# Fitting a minibinder to an oily face of a bacterial acyltransferase

A largely hydrophobic surface poses a problem of fit: many side chains can escape water against it, but few directional bonds hold a partner in one orientation. This site on bacterial 1-acyl-sn-glycerol-3-phosphate acyltransferase consists mostly of helices rich in leucine and aromatic residues, with some polar groups in nearby loops.

Target sequence: MPREREPFASLLLYYLFKYSVVSPMLHAYFRGRIFGAENVPQKGSLVVVSNHASYFDPPLLSACMRRPVAYMAKEELFDVPVLKQAIELYGAYPVSRGAGDRKAIRAALKCLEAGWAIGVYLEGKRTPDGRITDPKRGAALLAAKAQAPLLPVSLWGTEKILMKGSAVPRPVPITVRIGEVIPPPTSTDKEELQAITRQCAAVITTLHELGR

Starting minibinder, 93 residues: EEYDDDDIRALIMKMLSKESVDARRAVFEEFLRENPQSARALRESGISVDKFLDVMRAVMGDDGDDDGGSPSFLFRLFRRFFRFMEALLRLFQ

Computed backbone of the complex, before any changes:
């Protein structure tokens, strides 16, 4: 029977890690600003759509959402003990790049059926400045198939966390702005998916341009 | 099925406010007595009260010097991160 919520033990560990590590880093080290957290639905399937500029985006996003947000992870990571358990704690789901988009979509839909919020980067990859120039329809397609609402989120400043050639994160300011929920498209019609995709891109871009 | 994020958050924050393992255990066990569905879910996951308290102890070790905003602050956060990962490994052995 599919669950509407994440498992209890996972939520315990998630909140322990959040309050002992992630929140102190976000608020003290990165001097984080969070706007619109009240817009996040606390139950049910949800497609969180954001820009992407940093490897740190998934844990920072999850810390801001008041609920775990599942993200796609390379299938190979699920073969490594401890790492597998850690990324599953954050709701990661495996995807093989050689398997094509259909397997990625099915994995994401399975997470949505299990009651997770999932994270989708609107451009499908990291960008150097966090700006969206070529938005993809993946989030809209998942929302349509799962009949799940979309939540647009802007991550500002995360591209500056790591200097080129360094593995040490810098204490740069970041801002997370959460827009209002967008209802799912009623069908998988190409034009309807494109319309929702443009709407997500416009909201995220507007929020990102507000800056700090 | 009847566990609420707010209830779990309050539980974790209350346990983190306690200075002894015995006090944290008392808080956790009282919660589980009041929420049988949560106690069942914990048992089904294979994580005992003792195992969870061990994870919490490992994370909260000697980290009382959280001054923030420096390499020493970042170093202490990395220690918490590693302590958490090590404790997570023990949960699955």

All structures and binding changes here come from computation, not experiment. Each variant is made from, and compared with, the template, meaning the best design so far.

## 1. p.Asp5Glu

Asp5, in binder helix 1, rests against target Tyr15 and hydrogen-bonds to it. Lengthening it to glutamate leaves predicted binding about the same. Glu5 keeps both interactions and adds a salt bridge to target Arg5, which may only repay the cost of desolvating the charges. The starting design remains the template.

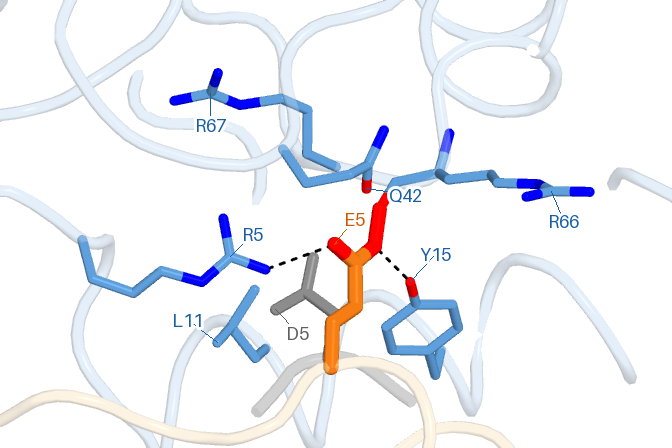
The p.Asp5Glu site, with the old side chain gray, the new one orange, and target residues including Arg5 and Tyr15 blue. Throughout, dashed lines are the polar contacts of just the one model drawn; only those that persist from model to model count as bonds in the text.

## 2. p.Leu11Tyr, p.Leu74Glu, p.Leu91Ser

Binder Leu11 in helix 1 grazes target Leu12. In helix 5, Leu74 lies against target Tyr29 and Pro169, and Leu91 against target Leu13. Predicted binding is far weaker, and the variant is dropped. No reliable pose emerges, though putting polar groups at two oily contacts is a plausible cause.

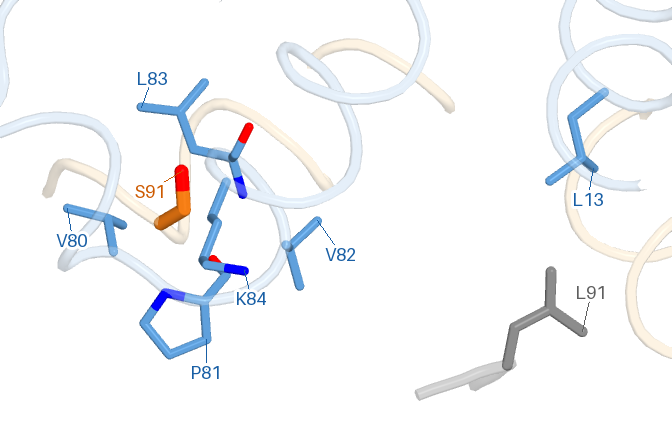
Mutation p.Leu91Ser, laid onto the template's pose near target Leu13, Val82 and Leu83.

## 3. p.Phe52Tyr, p.Val55His

In binder helix 4, Phe52 meets target Leu12, Leu13 and Leu16, while Val55 just reaches the last two. The modelled interface deteriorates, so neither mutation stays. Tyr52 hydrogen-bonds to the target Leu12 backbone but loses target Leu13, and His55 presses against target Leu13 and Leu16. Burying polar groups among these leucines probably costs more than the bond returns.

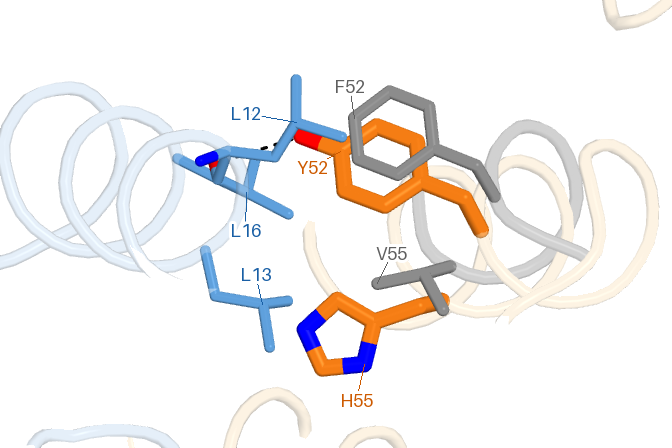
Mutations p.Phe52Tyr and p.Val55His beside target Leu12, Leu13 and Leu16.

## 4. p.Tyr3Ala, p.Leu74Val, p.Phe92Lys

Tyr3, in the binder's opening loop, touches target Phe8. In helix 5, Leu74 meets target Tyr29 and Pro169, and Phe92 meets target Gln85. Predicted binding hardly moves, and the template stands. Ala3 has no stable contact, Val74 keeps target Tyr29, and Lys92 still reaches target Gln85. None of the three original side chains appears essential.

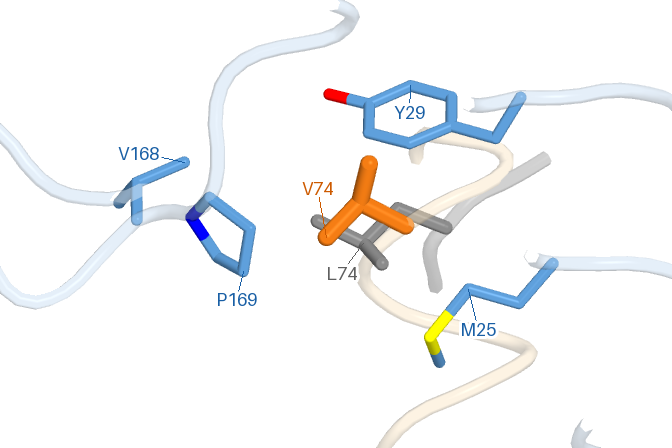
Mutation p.Leu74Val near target Met25, Tyr29 and Pro169.

## 5. p.Arg9Gln, p.Leu16Met, p.Phe92Met

In helix 1, binder Arg9 leans on target Tyr19, and binder Leu16 skims target Leu16 and Tyr19. Binder Phe92 contacts target Gln85. The modelled interface is about as good as before, and nothing carries forward. Gln9 hydrogen-bonds to target Tyr19, Met16 covers target Tyr19 and Ser20, and Met92 keeps its partner. Any gain may be offset as binder Phe78 leaves target Pro169.

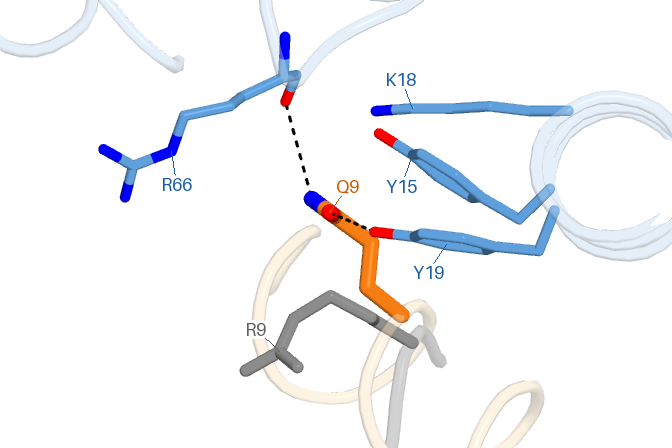
Mutation p.Arg9Gln with target Tyr15 and Tyr19.

## 6. p.Phe31Tyr

Phe31, in binder helix 2, sits against target Phe8. Adding a hydroxyl makes little difference to predicted binding, so the template is kept. Tyr31 makes the same contact, presumably through the ring both residues share.

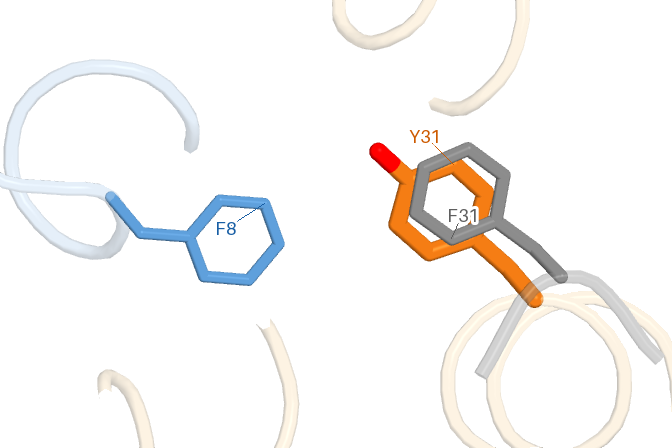
Mutation p.Phe31Tyr next to target Phe8.

## 7. p.Tyr3His, p.Phe73Leu

Binder Tyr3 touches target Phe8, and Phe73 in helix 5 spans target Pro24, Ala28 and Tyr29. Predicted binding holds level, leaving the template unchanged. His3 finds no lasting partner, and Leu73 retains only target Ala28. New contacts from binder Leu77 to target Pro24 and binder Phe81 to target Val21 may compensate.

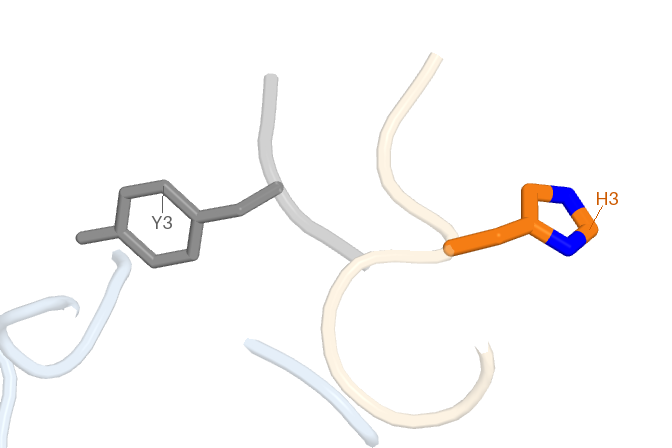
Mutation p.Tyr3His, with the old binder laid onto the new pose and no target residue close enough to draw.

## 8. p.Arg80Tyr, p.Leu89Val, p.Phe92Arg

Along binder helix 5, Arg80 hydrogen-bonds to the backbone of target Ser20, Leu89 touches target Val82, and Phe92 touches target Gln85. Predicted binding is weaker, and the variant is set aside. The binder shifts, bringing Val89 against target Tyr55, while Tyr80 and Arg92 lack stable contacts. Losing the backbone bond may help unseat the helix, but the three effects cannot be separated.

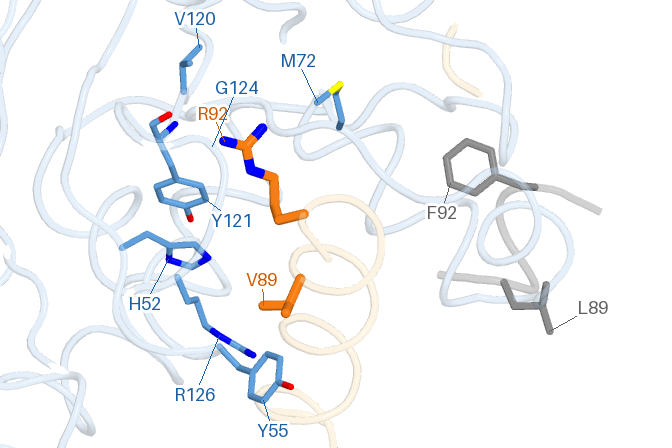
Mutations p.Phe92Arg and p.Leu89Val near target His52, Tyr55 and Tyr121, with the old binder laid onto the new pose.

## 9. p.Ala41Val, p.Phe52Trp, p.Leu77Tyr

Ala41 in binder helix 3 brushes target Phe8, Phe52 sits among target Leu12, Leu13 and Leu16, and Leu77 in helix 5 meets target Met25. The modelled interface deteriorates sharply, and the template stays. There is no trustworthy pose to inspect. All three side chains grow, so crowding is one possible explanation.

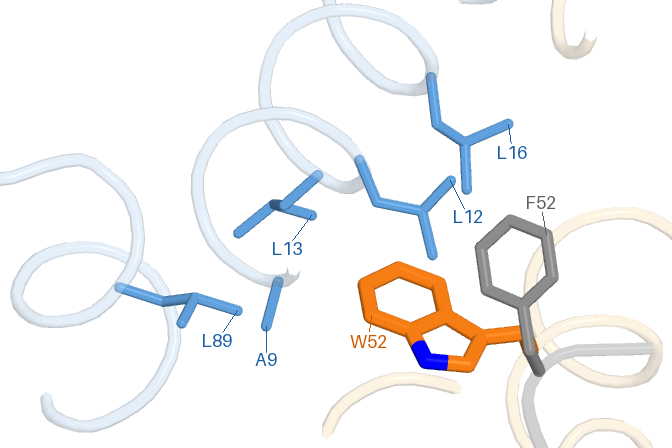
Mutation p.Phe52Trp with target Leu12, Leu13 and Leu16.

## 10. p.Asp5Asn

Binder Asp5, which touches and hydrogen-bonds to target Tyr15, becomes its neutral amide. Predicted binding is stronger, and this variant becomes the template. Asn5 still lies against target Tyr15 but now hydrogen-bonds to target Arg5, Gln42 and the Arg66 backbone. An amide donates as well as accepts hydrogen bonds, which may suit this polar corner better than the carboxylate of either aspartate or glutamate.

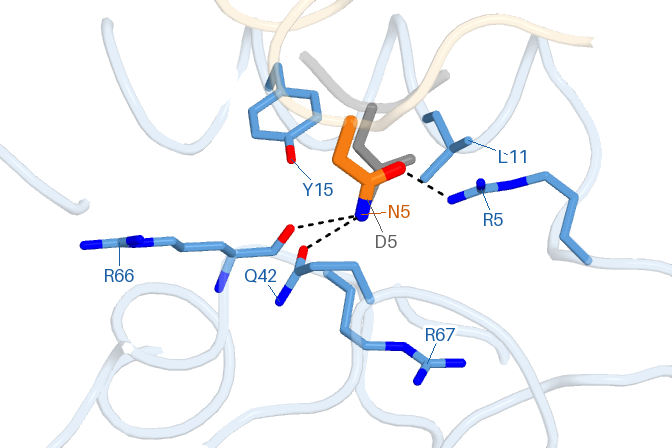
Mutation p.Asp5Asn among target Arg5, Tyr15, Gln42 and Arg66.

## 11. p.Arg9Leu, p.Met13Leu, p.Arg80Gln

Binder Arg9 now lies across target Tyr15 and Tyr19, Met13 one turn along touches target Tyr19, and Arg80 bonds to the target Ser20 backbone. Predicted binding becomes much weaker, so all three mutations are discarded. Both leucines preserve the tyrosine contacts, whereas Gln80 only grazes target Ser20 and Val21. Suspicion falls on the lost hydrogen bond, although removing two positive charges could also matter.

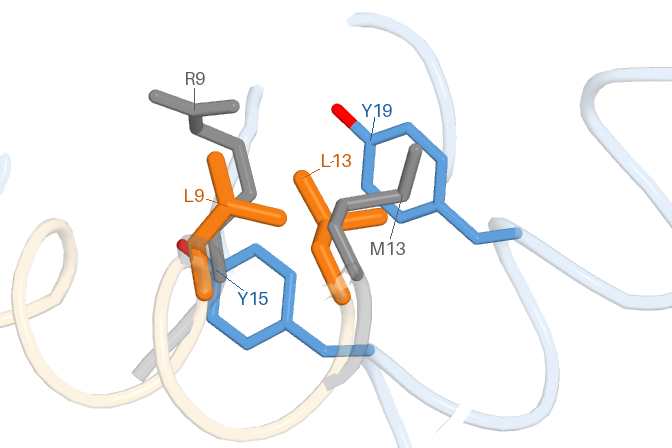
Mutations p.Arg9Leu and p.Met13Leu beside target Tyr15 and Tyr19.

## 12. p.Val55Lys, p.Met56Tyr, p.Leu77Ile

In binder helix 4, Val55 skims target Leu13 and Leu16, and Met56 rests on the latter. Binder Leu77 covers target Pro24 and Met25. The modelled interface deteriorates greatly, and the template is retained. Tyr56 and Ile77 keep their partners, but Lys55 has no steady one. The pose moves, costing binder Arg80 its backbone bond and parting binder Leu74 and Phe81 from target Tyr29 and Phe17, respectively. Added charge and bulk on helix 4 may be responsible.

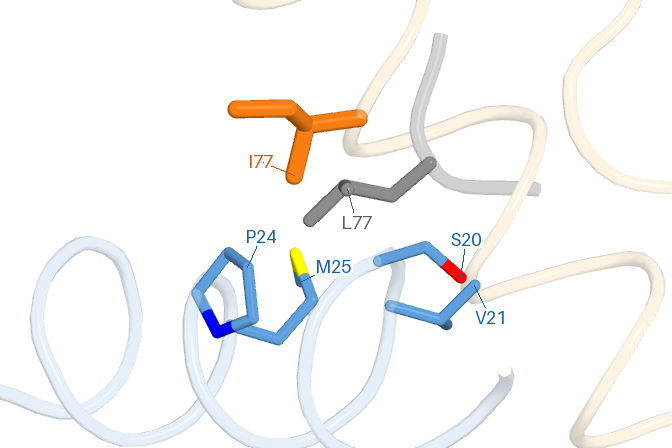
Mutation p.Leu77Ile near target Pro24 and Met25.

## 13. p.Ala41Glu

Binder Ala41 makes only glancing contact with target Phe8. With glutamate here, predicted binding is essentially unchanged, and the mutation is not adopted. Glu41 lies against that phenylalanine and hydrogen-bonds to its backbone, perhaps merely replacing bonds to water.

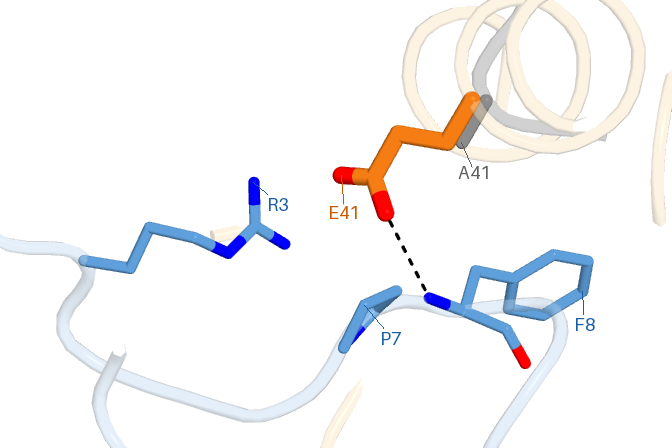
Mutation p.Ala41Glu with target Arg3, Pro7 and Phe8.

## 14. p.Ser38Gln, p.Phe84Leu

Ser38 in binder helix 3 touches target Phe8, while Phe84 in helix 5 bridges target Leu16, Phe17 and Leu89. The pair gives weaker predicted binding and is rejected. Gln38 keeps its contact, but Leu84 reaches only target Phe17, making the missing ring the likelier cause.

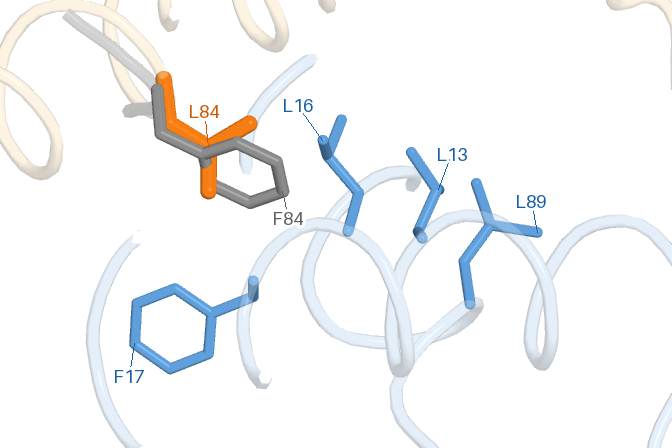
Mutation p.Phe84Leu among target Leu13, Leu16, Phe17 and Leu89.

## 15. p.Met13Leu, p.Leu16Met, p.Ser38Ala

Binder Met13 contacts target Tyr19, binder Leu16 scarcely reaches target Leu16 and Tyr19, and binder Ser38 meets target Phe8. The modelled interface improves, and all three mutations enter the template. Leu13 and Ala38 keep the old contacts, while Met16 settles against target Leu16, Tyr19 and Ser20. Binder Asn5 loses its bond to target Arg5 but touches target Leu11. Methionine's reach may help, yet it brings no net gain in variant 5, so credit belongs to the combination.

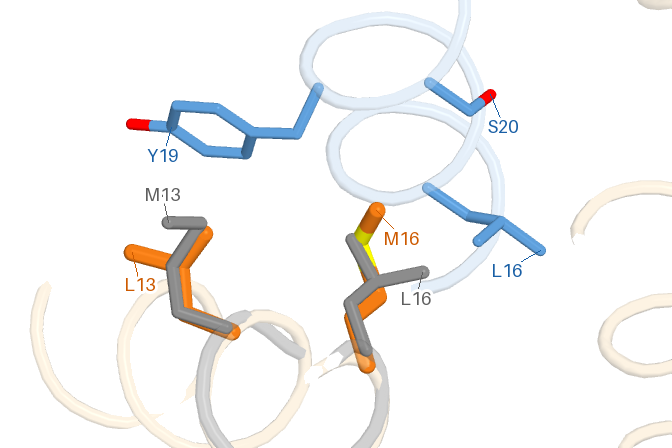
Mutations p.Leu16Met and p.Met13Leu beside target Leu16, Tyr19 and Ser20.

## 16. p.Leu77Met, p.Leu88Val

In binder helix 5, Leu77 lies on target Pro24 and Met25, and Leu88 on target Leu13 and Gln85. Stronger predicted binding makes this the new template. Met77 keeps both partners, while Val88 nearly withdraws and binder Leu91 leaves target Leu13. Binder Phe73 and Leu74 gain target Met25, however, and binder Leu89 gains target Leu83. Together, the mutations may let the helix seat more comfortably.

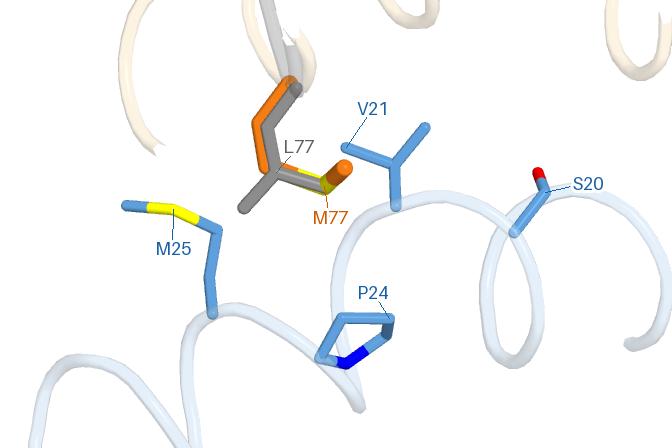
Mutation p.Leu77Met with target Ser20, Val21, Pro24 and Met25.

## 17. p.Phe84Val

Binder Phe84 now nestles among target Leu13, Leu16, Phe17 and Tyr90. With valine, predicted binding is far weaker, so phenylalanine stays. Val84 touches only target Phe17. This lone mutation supports the reading of variant 14: smaller aliphatic side chains apparently cannot span this hydrophobic patch.

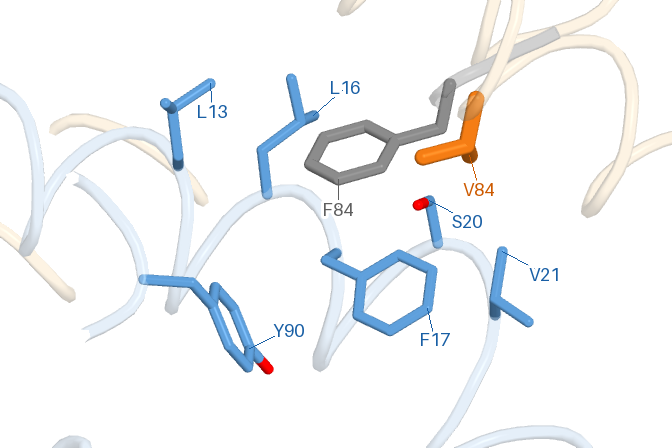
Mutation p.Phe84Val among target Leu13, Leu16, Phe17 and Tyr90.

## The resulting design and what the target wants

The best design is variant 16, which carries p.Asp5Asn, p.Met13Leu, p.Leu16Met, p.Ser38Ala, p.Leu77Met and p.Leu88Val. Its predicted binding is far stronger than the starting design's, and its interface is modelled with confidence.

Final sequence: EEYDNDDIRALILKMMSKESVDARRAVFEEFLRENPQAARALRESGISVDKFLDVMRAVMGDDGDDDGGSPSFLFRMFRRFFRFMEAVLRLFQ

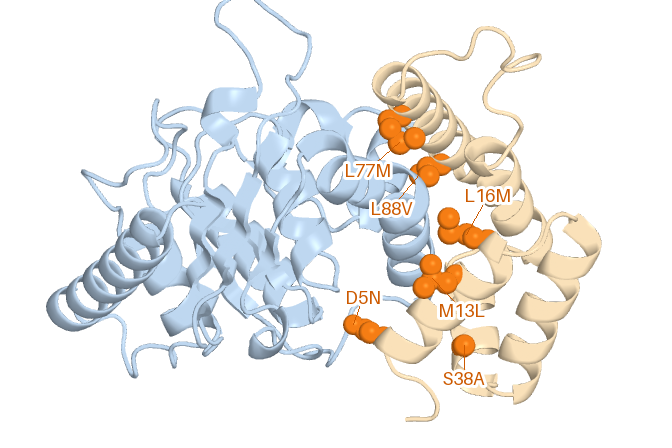
The whole final complex, with the target pale blue, the binder pale orange, and side chains that differ from the start as orange spheres.

The predictions favor a broad hydrophobic face with a large aromatic side chain at binder position 84. Binder Phe52 and Met56 cover neighboring target leucines, while binder Ile8, Phe28, Phe31 and Leu42 gather around target Phe8. Leu13, Met16 and Ala38 in the binder are favored as a set, as are flexible Met77 and small Val88.

Two polar binder residues complement this face: a neutral amide at position 5, which ends up bonded to target Gln42, and probably arginine at position 80, which reaches the target Ser20 backbone. Binder positions 3, 31 and 73 tolerate the replacements tried.

The predictions argue most directly against shrinking binder Phe84. With less certainty, because those mutations come in groups, they also discourage replacing Arg80, enlarging Phe52, or putting polar groups at binder positions 55, 74 and 91. An added hydrogen bond or salt bridge does not by itself ensure stronger predicted binding.